# Shaping a nanobody against Protein C10

The target was Protein C10 from Euthyneura, possibly a single domain of it: MMALGKSQFSLADCKVALREILDTYNVPENAARLEEARIASGNDMLKSMQNFFPLATQMQMQVIQRFGFLPDGEGLVQFTKAVRSYEEQDQDVRQLNDQLRSILIPSVNVPYPVSPTVNQNGVS

The starting nanobody, numbered sequentially here, was: EVQLVESGGGLVQAGGSLRLFCAASGFTFGLTFNSWLRQAPGKRREWVALIGDLFPPLYADSVKDRFTISRDNAKNTVSLQMNSLKPEDTAIYFCARATYWLEGGRVKAPIYWGQGTQVTVSS

Folding the sequences together gives this model.
């Protein structure tokens, strides 16, 4: 018989965990490493998969361990599924998760020179 | 050992559709991402679409609303449905997979590639 009849990862926990991940990205040393990786990756998703995503996910793994998830790829998948479940129910979780996704998703659409005249973006 | 094999490429008229498949062999536990990229003649390889565990599918602006990436974990396959094809979609299409795991407290993210499948869109 499973021990308890209640969730180990509550809606309140989810909001705290997401805020802690975002705060972890803002620690000066971490922010500098992430920014360096983002700049080096530019609009190249492959470079982002190799350089940016590992740094960002390692930082997430450090946080989710405190909320009962294994600090590895499987734990992060379980955490992400739980967040998506709460995101469907709660506007604050959706807003926090949107912020997280905006950090994780590199700017992959710096115009390749087939765009109609968007020279104000500065990259041809 | 992870191996990726693309299929489904071919010649199609503008406005037509093709569905690409990427069959993966090897382990799939942990965090993974699958991506389609393409390389047109004389151009650099560019990203097309991404699917994985962390966020909804993502698309390059040039293919958004025309292409759909999907994943079948039971068959360990990823597909790319390509609709409303244009001559500028002509390219070799590659699938790629990143698998993330911890080794000695560091996240490792090797990238595995298929050999590519040709898509040619005639006007």
């Amino acid at each position: 018989m499973m021990a308890l009849g209640k969730s180990q990862f509550s809606l309140a926990d989810c909001k705290v965990a997401l805020r802690e991940i975002l705060d972890t990205y803002n620690v000066p040393e971490n922010a500098a490493r992430l920014e360096e990786a983002r700049i080096a990756s530019g609009n190249d998703m492959l470079k982002s998969m190799q350089n940016f995503f590992p740094l960002a996910t390692q930082m997430q793994m450090q946080v989710i361990q405190r909320f009962g998830f294994l600090p590895d790829g499987e734990g992060l998948v379980q955490f992400t599924k739980a967040v998506r479940s709460y995101e469907e129910q709660d506007q604050d979780v959706r807003q926090l998760n949107d912020q997280l996704r905006s950090i994780l998703i590199p700017s992959v659409n710096v115009p390749y020179p087939v765009s109609p005249t968007v020279n104000q973006n500065g990259v041809s | 050992e992870v191996q990726l094999v693309e299929s489904g490429g071919g010649l199609v008229q503008a406005g037509g559709s093709l569905r690409l498949f990427c069959a993966a062999s090897g382990f799939t536990f942990g965090l993974t991402f699958n991506s389609w990229l393409r390389q047109a003649p004389g151009k650099r390889r560019e990203w097309v679409a991404l699917i994985g565990d962390l966020f909804p599918p993502l698309y390059a602006d040039s293919v958004k609303d025309r292409f759909t990436i999907s994943r079948d974990n039971a068959k360990n396959t990823v597909s790319l449905q390509m609709n409303s094809l244009k001559p500028e979609d002509t390219a070799i299409y590659f699938c790629a997979r990143a698998t993330y795991w911890l080794e000695g407290g560091r996240v490792k993210a090797p990238i595995y590639w298929g050999q590519g499948t040709q898509v040619t869109v005639s006007s």

All structures and effects on binding described here were computed, and none was tested by experiment.

## CDR2 and its CDR1 neighbors

The first variant, F55Q, changed a CDR2 phenylalanine that rested against the target's Arg101 and Ile105 and hydrogen-bonded through its backbone to Arg84. The edit was predicted to impair binding severely. The nanobody could no longer be placed reliably, perhaps because polar glutamine was a poor substitute for a ring lying on nonpolar atoms.

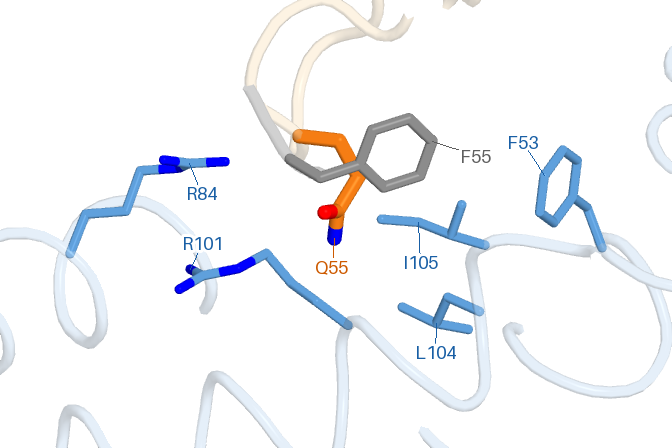
F55Q laid onto the earlier pose, with the old side chain gray, the new one orange and target residues, including Arg84, Arg101 and Ile105, blue. Here and below, any dashes link polar atoms that lie close in one sampled model; the description keeps to bonds found in a majority of the models.

F55M replaced the same ring, beside target Arg101 and Ile105, with methionine. This variant was far inferior to the starting design by the score. Its pose was also uncertain, suggesting that a hydrophobic side chain alone was not enough and that the ring's shape mattered.

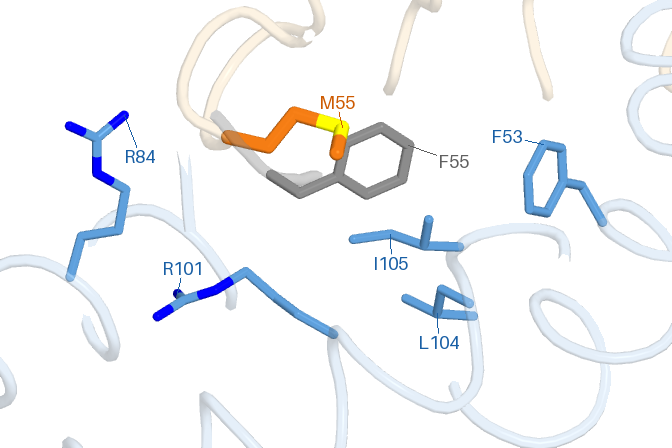
F55M with target Phe53, Arg84, Arg101, Leu104 and Ile105.

In CDR1, S35R altered a serine that had no consistent contact with the target. A large reduction in affinity was expected. No dependable pose emerged, but a long, charged arginine may have been hard to fit near the target's hydrophobic Met45, Leu46 and Met49.

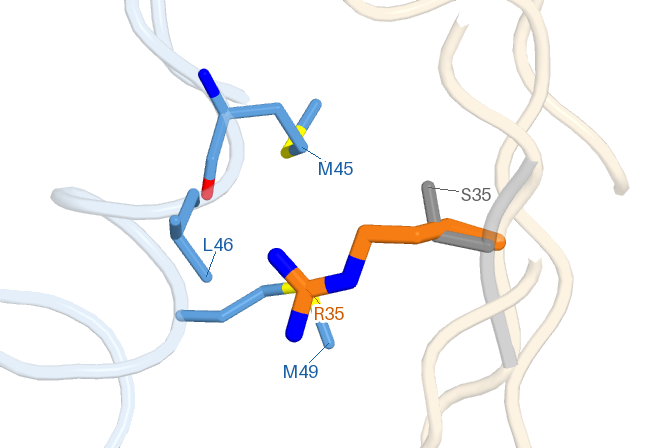
S35R laid onto the earlier pose, with target Met45, Leu46 and Met49.

G30S+F55N+L102G spanned all three binding loops. Gly30 had grazed target Gly73, Glu74 and Val77, Phe55 had met target Arg84, Arg101 and Ile105, and Leu102 had leaned on target Asp72. The combination was expected to hurt. Asn55 retained only Ile105, while Ser30 and Gly102 had no lasting partners. Lost packing was a plausible cause, though no single edit could be blamed.

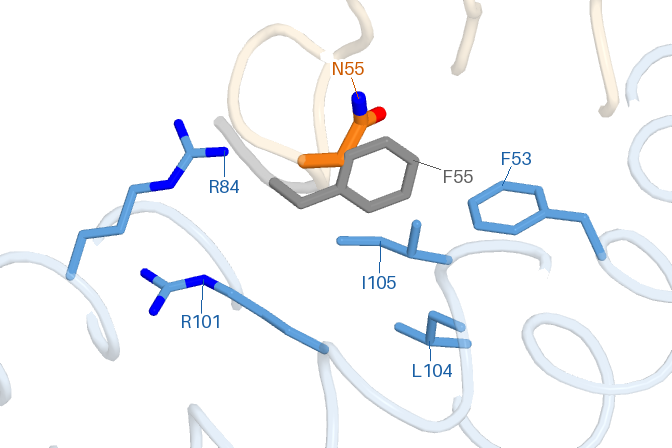
F55N with target Arg84, Arg101 and Ile105.

F33K+F55Y put lysine in place of CDR1's Phe33, which lay against target Met49, and added a hydroxyl to the ring beside target Arg101 and Ile105. The pair was inferior by the score, leaving the starting design as the current lead. Without a trustworthy pose, the cause stayed open: either a charge beside methionine or a crowded hydroxyl could have been costly.

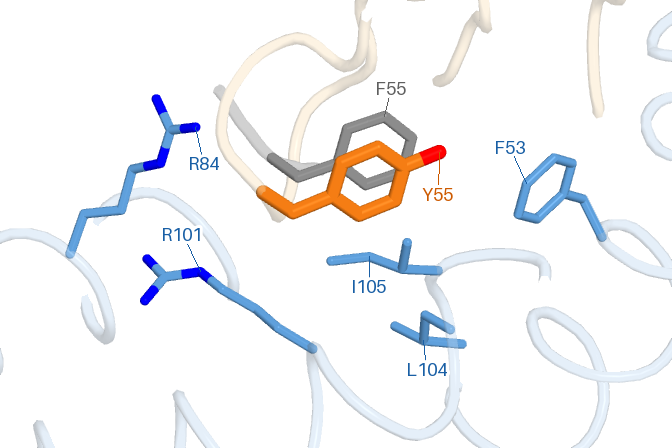
F55Y with target Arg101, Leu104 and Ile105.

## Around the target's Gln58 and Met49

R106I changed a CDR3 arginine with no regular target partner. It was predicted to improve binding, and the variant became the current lead. Ile106 only brushed target Gln58, too little contact to explain the gain.

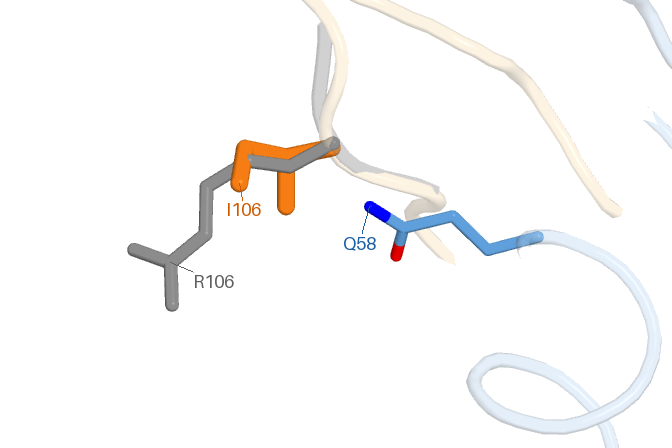
R106I with target Gln58.

Next came L50I+P56W+G105Y. In CDR2, Leu50 had packed against target Met45 and Met49, and Pro56 had just reached target Arg101. In CDR3, the backbone of Gly105 had hydrogen-bonded to target Gln58. Together the edits were expected to reduce affinity sharply, and they were dropped. Ile50 kept both methionines and Trp56 lay against Arg101, but Tyr105 lost the hydrogen bond. Glycine may have allowed a backbone shape that tyrosine disfavored, although the CDR2 edits could also have contributed.

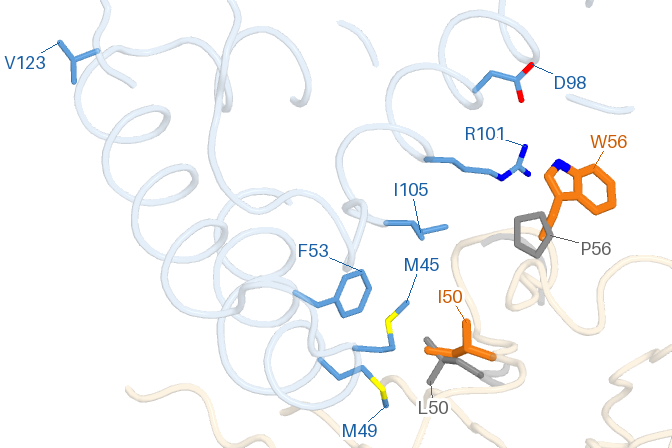
P56W and L50I with target Met45, Met49, Arg101 and Ile105.

G30S+A98Y enlarged two residues with only glancing contacts: CDR1's Gly30, near target Gly73, Glu74 and Val77, and CDR3's Ala98, near target Met49. The variant was superior by the score, and both edits were carried forward. Ser30 sat against target Glu74 and hydrogen-bonded to its backbone, while Tyr98 covered target Leu46 and Met49. The backbone hydrogen bond to target Gln58 also moved from the nanobody's Gly105 to Val107. An aromatic ring probably suited the hydrophobic patch, but either edit could have supplied the gain.

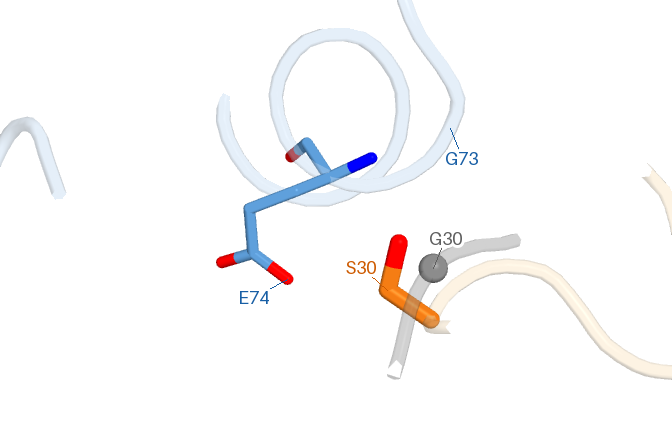
G30S with target Gly73 and Glu74.

Y100V shortened a CDR3 tyrosine that nestled against target Met49, Phe53 and Pro54 and hydrogen-bonded to the Met49 backbone. The edit was predicted to impair binding and was not kept. Val100 reached only Phe53. Elsewhere, Leu50 lost target Met49, and Val107 lost its hydrogen bond to target Gln58. Valine lacks tyrosine's reach and hydroxyl, which likely loosened the surrounding interface.

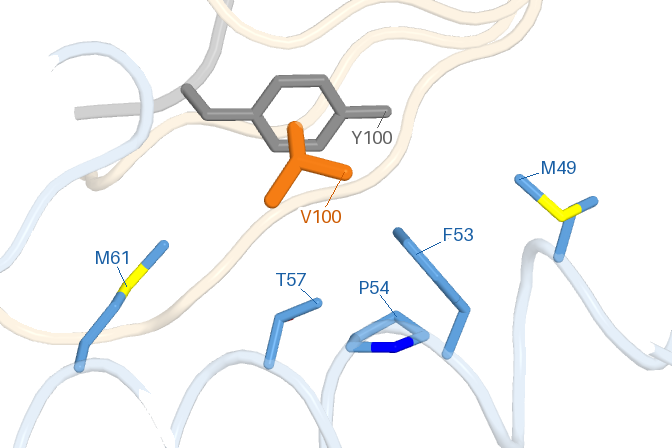
Y100V with target Met49, Phe53 and Pro54.

## The edges of the interface

F29S+L58I+W101T replaced two aromatics without persistent target contacts, Phe29 in CDR1 and Trp101 in CDR3, along with CDR2's Leu58, which touched target Ile105. Expected to enhance affinity, this variant became the current lead. Ile58 still met Ile105, Ser29 and Thr101 found no partners, and Ser30 lost its hydrogen bond to target Glu74. These contacts did not account for the improvement, but they suggested that the bond was dispensable.

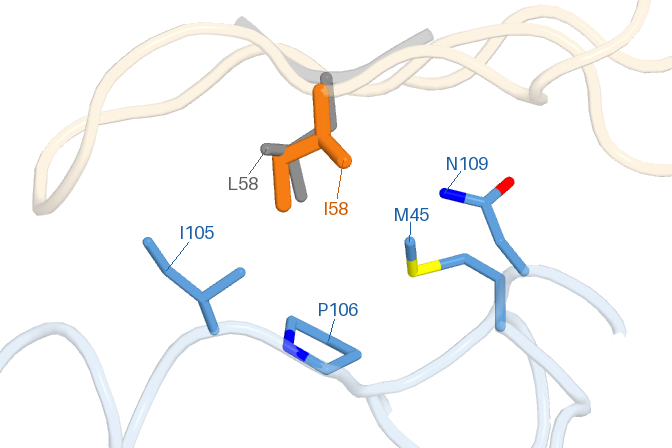
L58I with target Met45, Ile105, Pro106 and Asn109.

P110K exchanged a CDR3 proline that made no sustained contact with the target. The edit was expected to help and joined the current lead. Lys110 made no such contact either, so any explanation, such as a freer loop backbone or the added charge, was speculative.

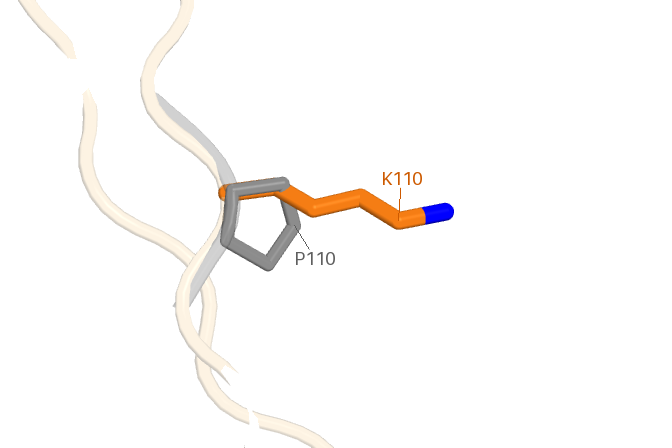
P110K, with no target residue close enough to be drawn.

## CDR3 and CDR1 along the target's helical face

Y100M returned to the tyrosine that spanned target Met49, Phe53 and Pro54 and bonded to the Met49 backbone. By the score, this variant was far inferior to the current lead. Met100 touched only Phe53. The nanobody's Ile111 gained target Leu46, but Leu50 lost target Met49 and Phe55 lost target Leu104. Since neither valine nor the longer methionine could stand in, the site seemed to favor the ring, its hydroxyl or both.

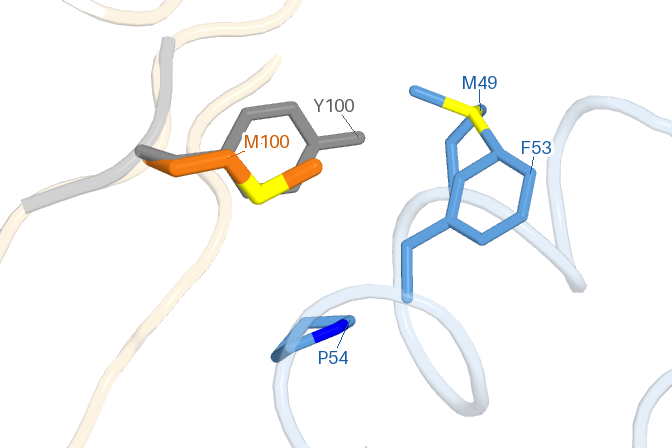
Y100M with target Met49, Phe53 and Pro54.

I106Q placed a polar side chain where isoleucine had skimmed target Gln58. Predicted binding was essentially unchanged, and Ile106 stayed. Gln106 made the same faint contact, hinting that the earlier gain at this position came more from removing arginine than from adding a hydrophobic group.

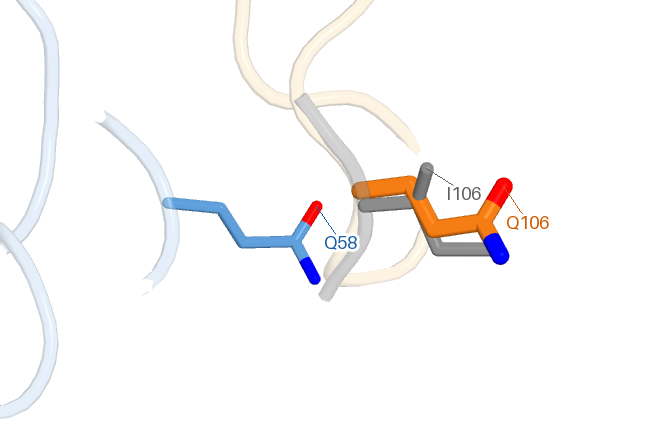
I106Q with target Gln58.

Y98A+T99D+V107P lay entirely within CDR3. Tyr98 had covered target Leu46 and Met49, and Thr99 had no stable partner. Val107 had fitted against target Pro54, Gln58 and Met61, with a backbone hydrogen bond to Gln58. The set was expected to reduce affinity and was discarded.

Ala98 no longer engaged the target, and Asp99 added no contact. Pro107 preserved the packing but lost the hydrogen bond, consistent with proline's lack of a backbone NH. In CDR2, Phe55 and Ile58 parted from target Leu104 and Met45, respectively. Both the missing ring and the missing bond may have mattered.

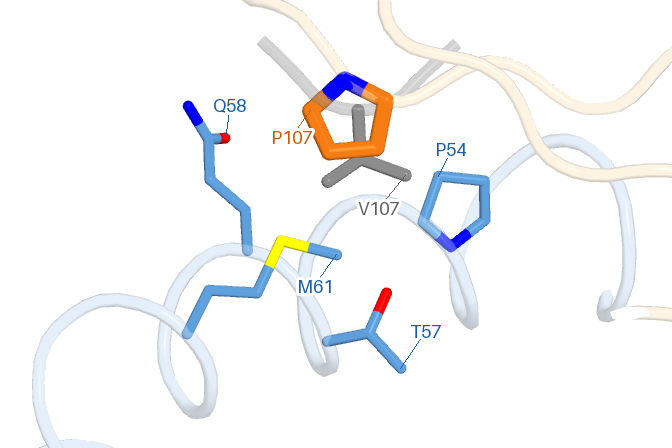
V107P with target Pro54, Thr57, Gln58 and Met61.

F33M+N34D+I106T altered Phe33, which rested on target Met49 and Phe53, its uninvolved CDR1 neighbor Asn34, and Ile106 at the fringe of target Gln58. The variant was expected neither to help nor to hurt, so the current lead stood. Met33 kept both partners, Asp34 had none, and Thr106 still grazed Gln58.

Elsewhere, Tyr98 gained a hydrogen bond to the backbone of target Leu46 and contact with target Gln50, which also bonded to the backbone of the nanobody's Ala109. Meanwhile Trp47, Phe55 and Ile111 lost target Val108, Leu104 and Gln50, respectively. These gains and losses may have canceled out.

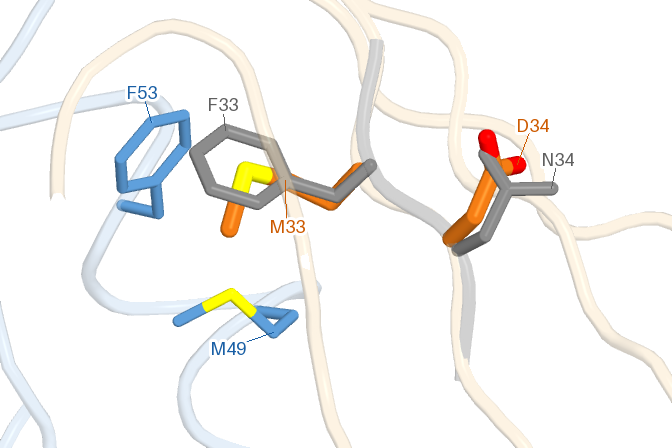
F33M and N34D with target Met49 and Phe53.

## The whole interface

The best design combined F29S+G30S+L58I+A98Y+W101T+R106I+P110K. It was far superior to the start by the score, and its interface was modeled with confidence.

Its sequence was: EVQLVESGGGLVQAGGSLRLFCAASGFTSSLTFNSWLRQAPGKRREWVALIGDLFPPIYADSVKDRFTISRDNAKNTVSLQMNSLKPEDTAIYFCARYTYTLEGGIVKAKIYWGQGTQVTVSS

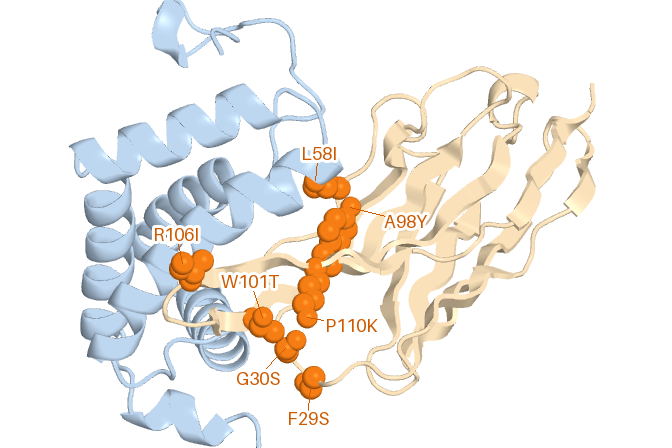
The final complex, with the target pale blue, the nanobody pale orange and side chains that differ from the start as orange spheres.

The predictions favored hydrophobic and aromatic coverage of the target's Met45, Leu46, Met49, Phe53 and Pro54. The nanobody's Tyr100 was the best-supported anchor there, pairing a ring with a hydrogen bond to the target backbone. Phe33, Trp47, Leu50, Tyr98 and Trp113 shared that surface, although Tyr98 was never tested alone and methionine appeared acceptable at position 33.

In CDR2, they favored phenylalanine at 55, which ended up against target Leu104 and Ile105, with an aliphatic side chain nearby at 58. In CDR3, Val107 supplied both packing and a backbone hydrogen bond to target Gln58. Isoleucine or glutamine suited position 106, and lysine was preferred to proline at 110, for reasons the contacts did not reveal.

The clearest things to avoid were arginine at nanobody position 35 and loss of the rings at 55 and 100, even to hydrophobic methionine. Variants that gave up the backbone hydrogen bond to target Gln58 were also predicted to bind less well, though each changed other contacts too.